Mutating a minibinder against a Clostridium CarD-like protein

The target was a CarD-like/TRCF RNAP-interacting domain-containing protein from an unclassified Clostridium, and the binder was a helical minibinder of 86 residues.

Target sequence, possibly a single domain of the protein: MNIVNENVNHSVFGTGTIIELKDNKISVQFQESFGTKVFLYPDAFESFLKVSNPIVEQEILQELKVKQQREEVLKEKQRKEQELREKMEKLNPPKKKRVKRT

Starting design: GLPPELVALIRAIDAGNRAETLRVLLEIAEREGEDRVEEYAELAAAGSGLRESARTYARIYRRLRRRFRSRRALRRWLERRARRQQ

Predicted starting complex, target first:
């Protein structure tokens, strides 16, 4: 989805125009002295940015939902891996603090 | 809407106001706990467009917090700095 040139509103900085979307970052040119600012995409749309075009905004919110779902799955995987690592350390503690034996 | 502390944090970072930024982070810690400082900094990073600055201020706050016996002592130090900058 190409959102360059879409109008947005920022909760703090007011209105602006999207001038670039690359990787997970979005560049927005604001009015007045605020200038161009870079935000995380699509994260900033959770609480800060809203696109004027409702069709584009709905698509962005769908991307945000998908990203949040992936992050929840990853957090659960990392938590389970940490729990396993801690259990294994209790059963077979590492010997990393040993110095010379001979 | 956004919490007032988050709006204040974003405005202070955008204005380059170091003393006000640290004072807002201290206020967050006083009201909601030290763990919330990093959370607010990550939210401000997403919302302010100044991601590295927001994270840098959180690290500065943590270093300062360790150097003082209490948040009250840190607050008094920050207030003295703010008066000298006016």
């Amino acid at each position: 989805m190409n959102i360059v040139n879409e109008n947005v509103n920022h909760s703090v900085f007011g209105t602006g125009t999207i001038i670039e979307l690359k990787d997970n970052k979005i560049s927005v040119q604001f009015q007045e002295s605020f200038g161009t600012k870079v935000f995380l995409y699509p994260d900033a749309f959770e609480s800060f940015l809203k696109v004027s075009n409702p069709i584009v905004e709905q698509e962005i919110l769908q991307e945000l939902k998908v990203k949040q779902q992936r992050e929840e799955v990853l957090k659960e995987k990392q938590r389970k891996e940490q729990e396993l690592r801690e259990k294994m350390e209790k059963l077979n503690p590492p010997k990393k603090k040993r110095v010379k034996r001979t | 809407g956004l919490p007032p502390e988050l709006v204040a944090l974003i405005r202070a970072i955008d204005a380059g106001n170091r003393a006000e930024t640290l004072r807002v982070l201290l206020e967050i810690a006083e009201r909601e706990g030290e763990d919330r400082v990093e959370e607010y900094a990550e939210l401000a990073a997403a919302g302010s467009g100044l991601r590295e600055s927001a994270r840098t201020y959180a690290r500065i706050y943590r270093r300062l917090r360790r150097r003082f016996r209490s948040r009250r002592a840190l607050r008094r130090w920050l207030e003295r700095r703010a008066r000298r900058q006016q």

All structures and outcomes here were predicted by computer, and none was tested experimentally.

The starting design rested its N-terminal loop and first helix against the target. Binder L2 lay against target S11, S47 and F48, binder L6 against target F48, and binder I10 against target V12, F13 and F48. Binder D14 touched target F13 and formed a salt bridge with target K37. In the binder's third helix, the backbone of G47 hydrogen-bonded to target H10. In its fourth, R51 leaned on target L40, near the like charge of target K25. This design was the first baseline, meaning the best design so far, from which each mutant was made and against which it was judged.

1. R18E reversed the charge of a residue in binder helix 2 that had no stable contact with the target. The mutant outperformed the baseline in silico and replaced it. The glutamate made no stable contact either, although binder A46 now touched target F48. No direct interaction explained the gain.

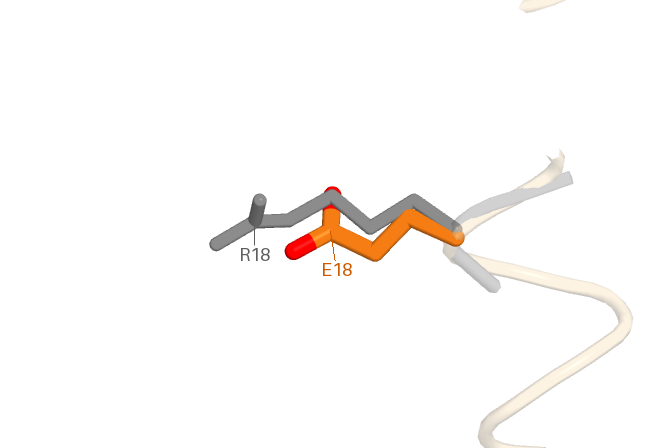
R18E, with the old side chain in gray and the new in orange; target residues, blue in the close-ups, are too distant to appear here. In every panel, a dashed line is a polar contact in that particular model; the text counts only contacts that most of the models share.

2. G47R put arginine in place of the helix 3 glycine whose backbone bonded to target H10. It was predicted to diminish binding sharply and was dropped. The binder could no longer be placed reliably on the target, probably because so close an approach left no room for a long side chain.

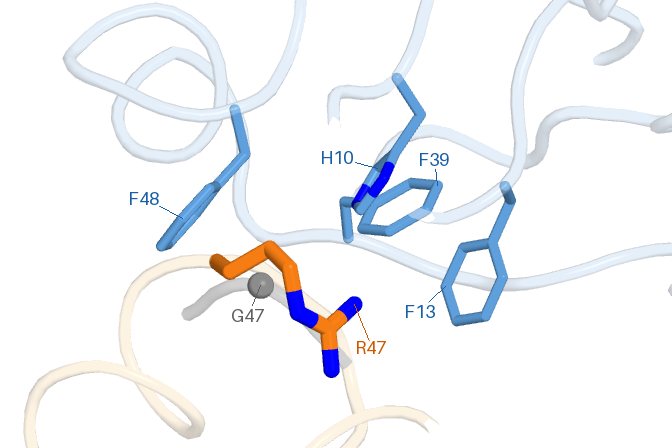
G47R, with target H10, F13, F39 and F48.

3. L2Y exchanged the loop leucine, then lying against target S11 and F48, for tyrosine. The mutation was computed to be highly unfavorable, so leucine stayed. No dependable binding arrangement emerged. A broad, rigid ring may have fitted this spot less well than a branched aliphatic chain.

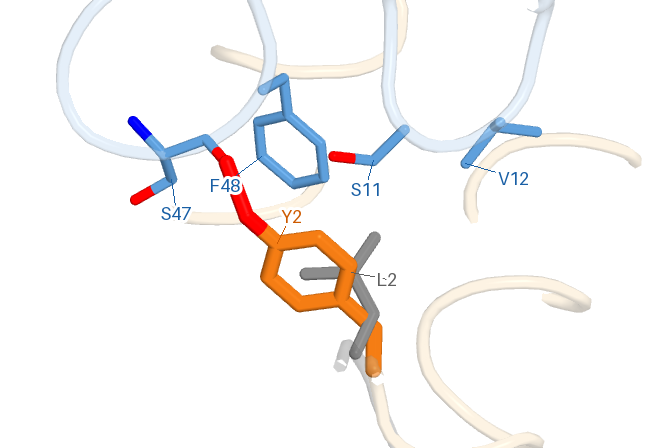
L2Y, with target S11, V12, S47 and F48.

4. R36K, A46Q and E79D were made together. Binder A46, in helix 3, touched target F48, while binder R36 (helix 3) and E79 (helix 5) had no lasting target contacts. The combination was predicted to boost binding, and all three mutations entered the baseline. The glutamine kept the contact with target F48, added contacts with target D43 and A44, and hydrogen-bonded to the backbone of that aspartate. The other two positions remained unengaged. Glutamine's reach and polar tip offered a plausible explanation, but its contribution was not isolated.

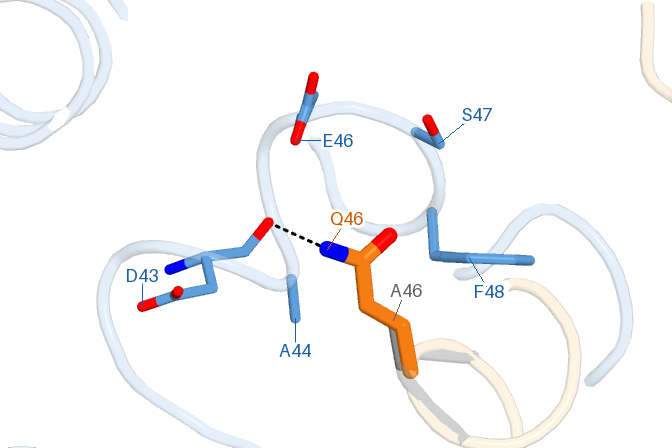
A46Q, with target D43, A44, E46, S47 and F48.

5. G47R was made on the new baseline, where the glycine still bonded to target H10 and now had glutamine beside it. The mutant underperformed by a wide margin in silico and was discarded. Again it found no reliable placement, suggesting that the neighboring mutation had opened no space for arginine.

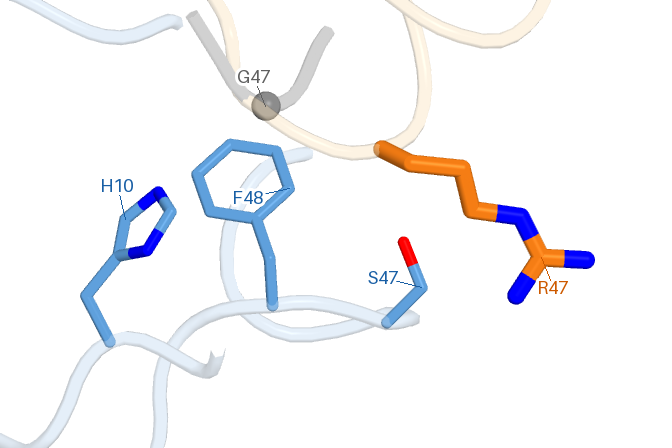
G47R, with target H10, S47 and F48.

6. D14S substituted serine for the helix 1 aspartate that touched target F13 and paired with target K37. It was expected to reduce affinity and was not kept. Serine still reached both residues, but met the lysine with a hydrogen bond. A neutral hydroxyl was probably a poorer partner for that positive charge than a carboxylate.

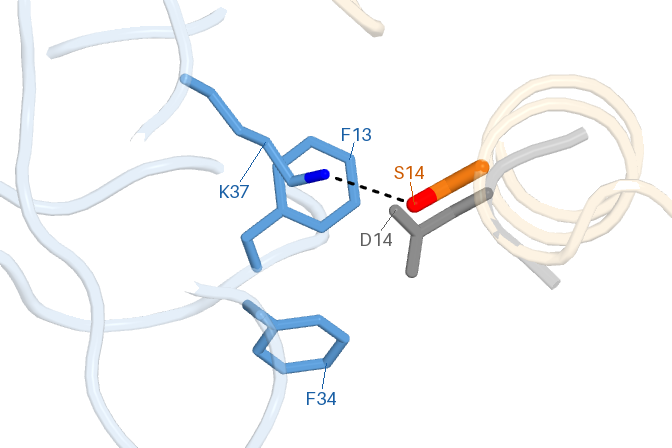
D14S, with target F13, F34 and K37.

7. L2R placed a positive charge where leucine rested on target S11 and F48. This was predicted to be severely damaging, and the baseline stood. Yet arginine kept both contacts and hydrogen-bonded to target S11 and the backbone of target S47, while binder Q46 also gained a bond to target S47. The added bonds may not have repaid the cost of drawing a charged group out of water beside a hydrophobic patch.

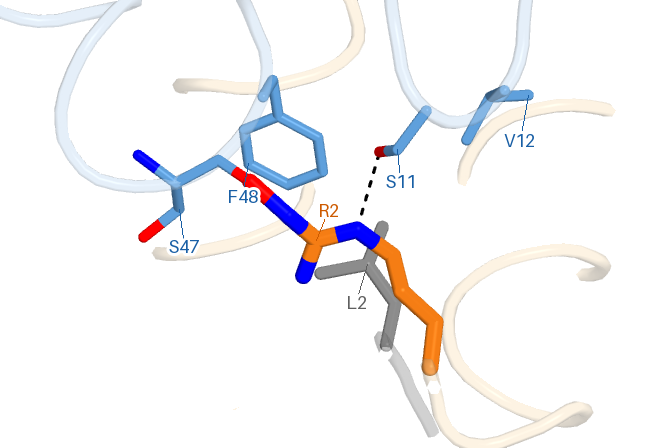
L2R, with target S11, V12, S47 and F48.

8. L6D turned the helix 1 leucine that lay against target F48 into aspartate. The mutation was computed to be strongly unfavorable and was rejected. The binder's position became uncertain, most likely because a short, charged side chain could not replace a nonpolar one against an aromatic ring.

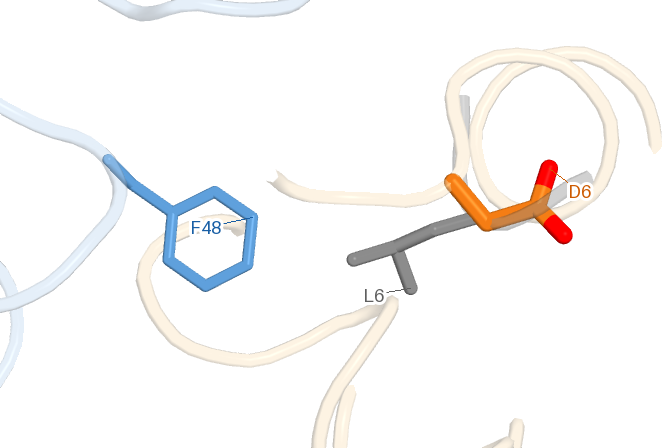
L6D, with the mutant overlaid on the earlier design's pose and target F48 shown.

9. L43Y enlarged a helix 3 leucine that only grazed target F48. A large reduction in affinity was expected, so leucine was retained. Tyrosine made the same marginal contact, while binder V7 lost its contact with target V12. The extra bulk may have disturbed how the binder's helices sat together.

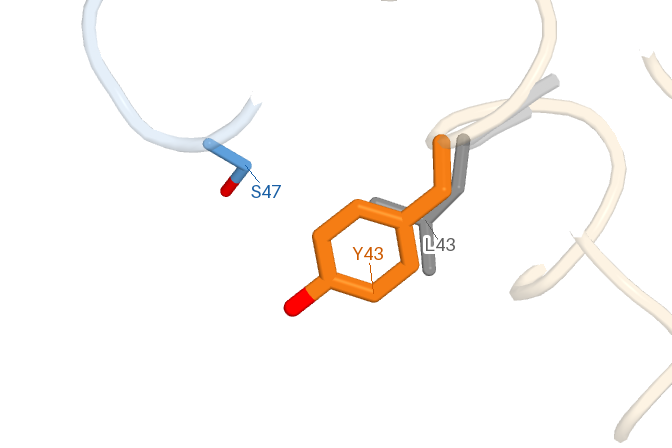
L43Y, with target S47.

10. L50R introduced arginine into the loop between binder helices 3 and 4, where leucine had no persistent target contact. It was predicted to be tolerated but brought no gain, leaving the baseline unchanged. Arginine found no lasting partner either, which probably explained why such different chemistry mattered so little.

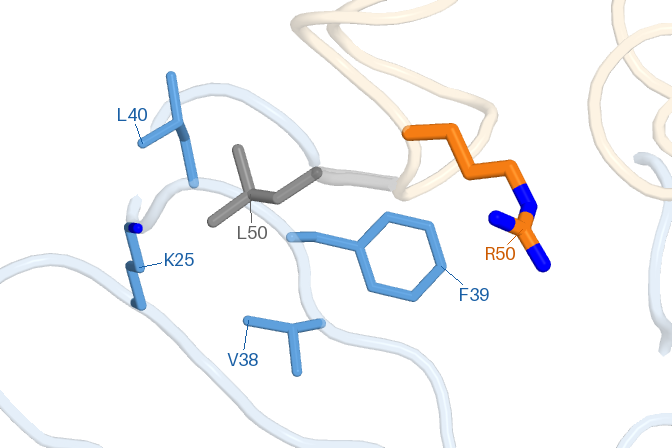
L50R, with target K25, V38, F39 and L40.

11. R51Y replaced the helix 4 arginine, which by this stage no longer held a stable contact with the target. The mutation was predicted to be advantageous and was carried forward. Tyrosine lay against target L40 and hydrogen-bonded to its backbone. The ring probably gave that leucine a better nonpolar partner, and removing a positive charge from the vicinity of target K25 may also have helped.

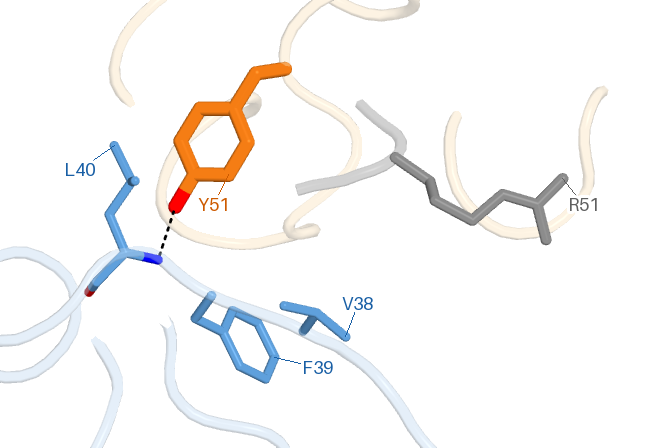
R51Y, with the old binder overlaid on the new pose and target V38, F39 and L40 shown.

12. L6M, Q46Y and Y51W changed three interface residues at once. The leucine had touched target F48, the glutamine target D43, A44 and F48, and the tyrosine target L40. Together they were predicted to diminish binding greatly, and none was adopted. Methionine only brushed target F48, the new tyrosine met target L40 and F48, and tryptophan rested on target L40. The hydrogen bonds to the backbones of target D43 and L40 were gone. Looser packing, lost bonds or added bulk could have contributed, and no single mutation could be blamed.

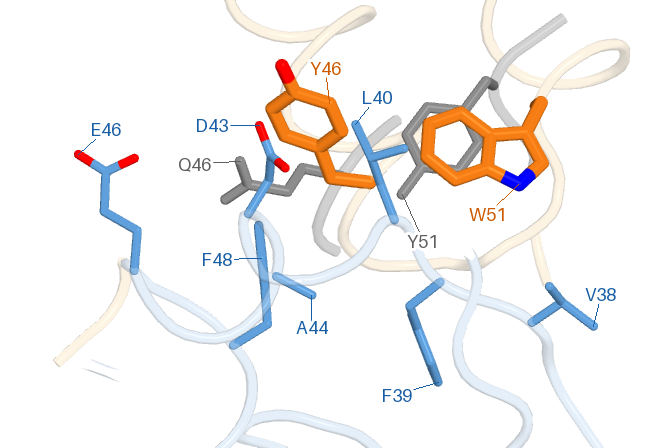
Q46Y and Y51W, with target V38, F39, L40, D43, A44, E46 and F48.

13. V7T swapped the helix 1 valine touching target V12 for a polar residue of similar shape. The mutant performed on a par with the baseline in silico, and valine stayed. Threonine scarcely reached target V12, suggesting that this contact contributed little.

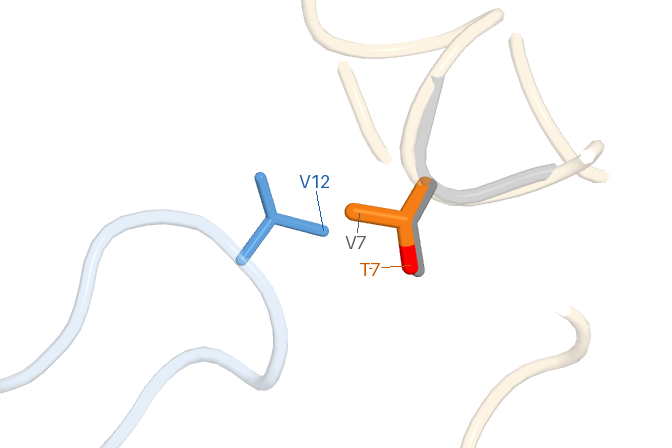
V7T, with target V12.

14. Y51F removed the hydroxyl from the tyrosine that lay on target L40 and bonded to its backbone. Affinity was expected to remain about the same, and the baseline kept tyrosine. Phenylalanine preserved the packing without the hydrogen bond, and binder Q46 ceased to pack against target D43. The ring therefore seemed to matter more than the hydroxyl.

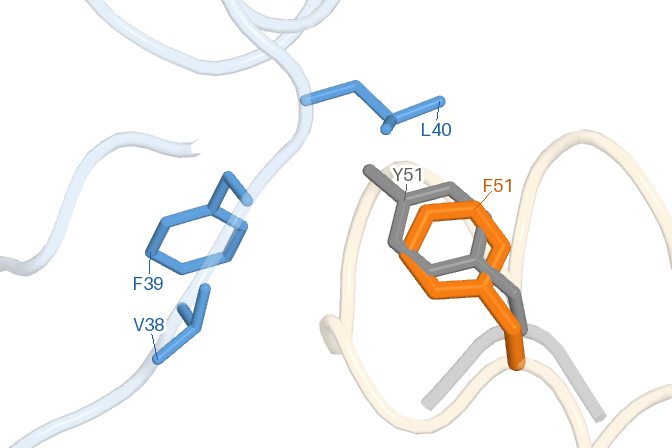
Y51F, with target V38, F39 and L40.

15. V7I added one carbon to the valine that touched target V12. The change was computed to be neutral and was not taken up. Isoleucine held no consistent target contact, a further sign that the interface depended little on this position.

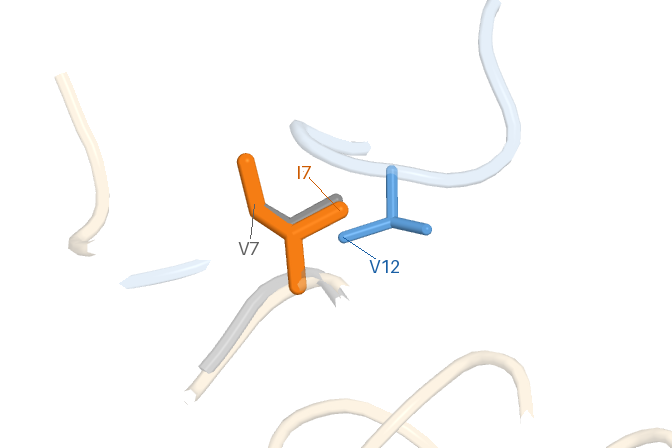
V7I, with target V12.

16. D14A trimmed away the carboxylate of the residue that contacted target F13 and formed the salt bridge with target K37. The mutant underperformed in silico, so aspartate remained. Alanine still touched target F13, but the salt bridge disappeared, as did the bond from binder Y51 to the backbone of target L40. Taken with the serine mutant, this pointed to the negative charge as the useful feature.

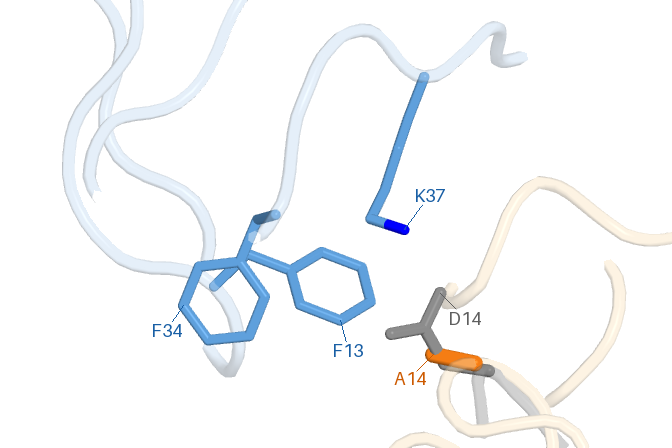
D14A, with target F13, F34 and K37.

17. G47A added a methyl group to the glycine whose backbone bonded to target H10. It was predicted to be highly damaging and was set aside. Alanine kept that bond and touched target F48, but packing was lost between binder V7 and target V12, binder I10 and target F48, and binder Q46 and target D43. Even a methyl group appeared to wedge the surfaces apart.

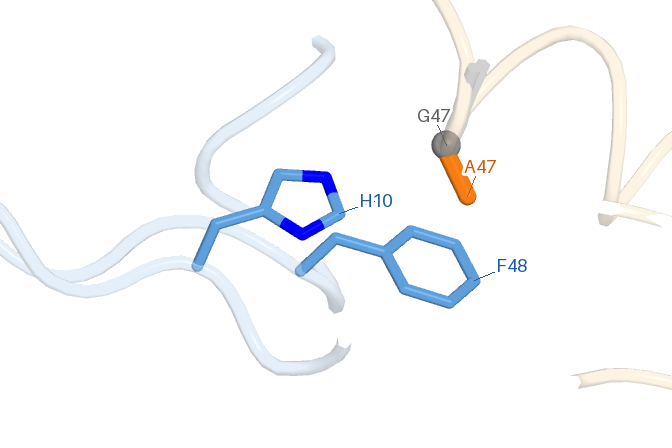
G47A, with target H10 and F48.

18. G49I installed a branched side chain at a loop glycine that lightly touched target V38 and F39. The mutation was expected to reduce affinity substantially, and glycine was kept. No trustworthy placement of the binder resulted. Isoleucine may have crowded the target's strand, or the loop may have needed a backbone shape that glycine adopts more easily.

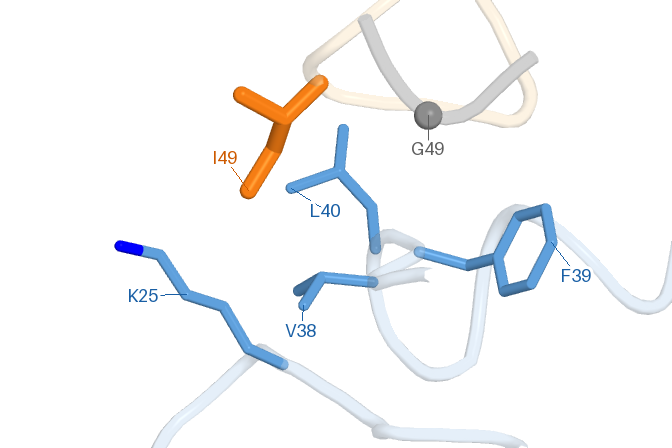
G49I, with target K25, V38, F39 and L40.

The best design was mutant 11, which carried R18E, R36K, A46Q, R51Y and E79D. It far outperformed the starting design in silico, and its interface was predicted with confidence.

Final design: GLPPELVALIRAIDAGNEAETLRVLLEIAEREGEDKVEEYAELAAQGSGLYESARTYARIYRRLRRRFRSRRALRRWLDRRARRQQ

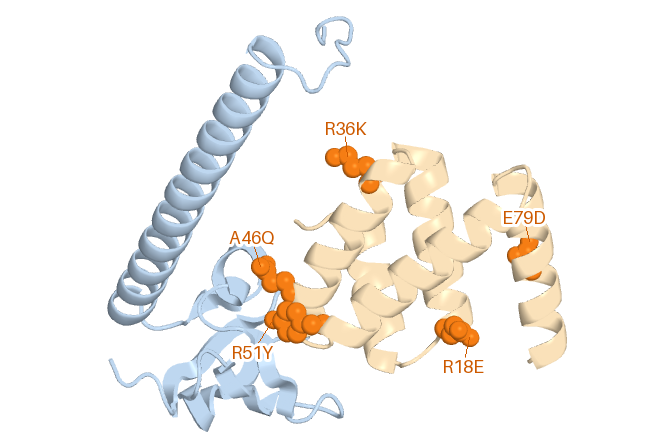
The whole final complex, with the target in pale blue, the binder in pale orange and the side chains that differ from the start as orange spheres.

Against this target, the predictions favored nonpolar cover for the patch formed by target V12, F13 and F48, supplied by binder L2, L6 and I10, although I10 was never varied. Around that patch, they favored a negative charge at binder position 14 to pair with target K37, and tyrosine or phenylalanine at position 51 to lie on target L40. Glutamine at binder position 46 reached the backbone of target D43 and belonged to a favorable combination, though it was never tested alone. Binder positions 7 and 50 accepted the substitutions tried, without benefit.

The predictions also favored glycine at binder position 47, beside target H10, and at position 49, beside target V38 and F39. They argued against adding side chains at those glycines, placing a charge at binder position 2 or 6, and exchanging leucine for tyrosine at position 2 or 43. Extra contacts alone were a poor guide: the favored designs gained theirs while preserving the close hydrophobic fit around target F48.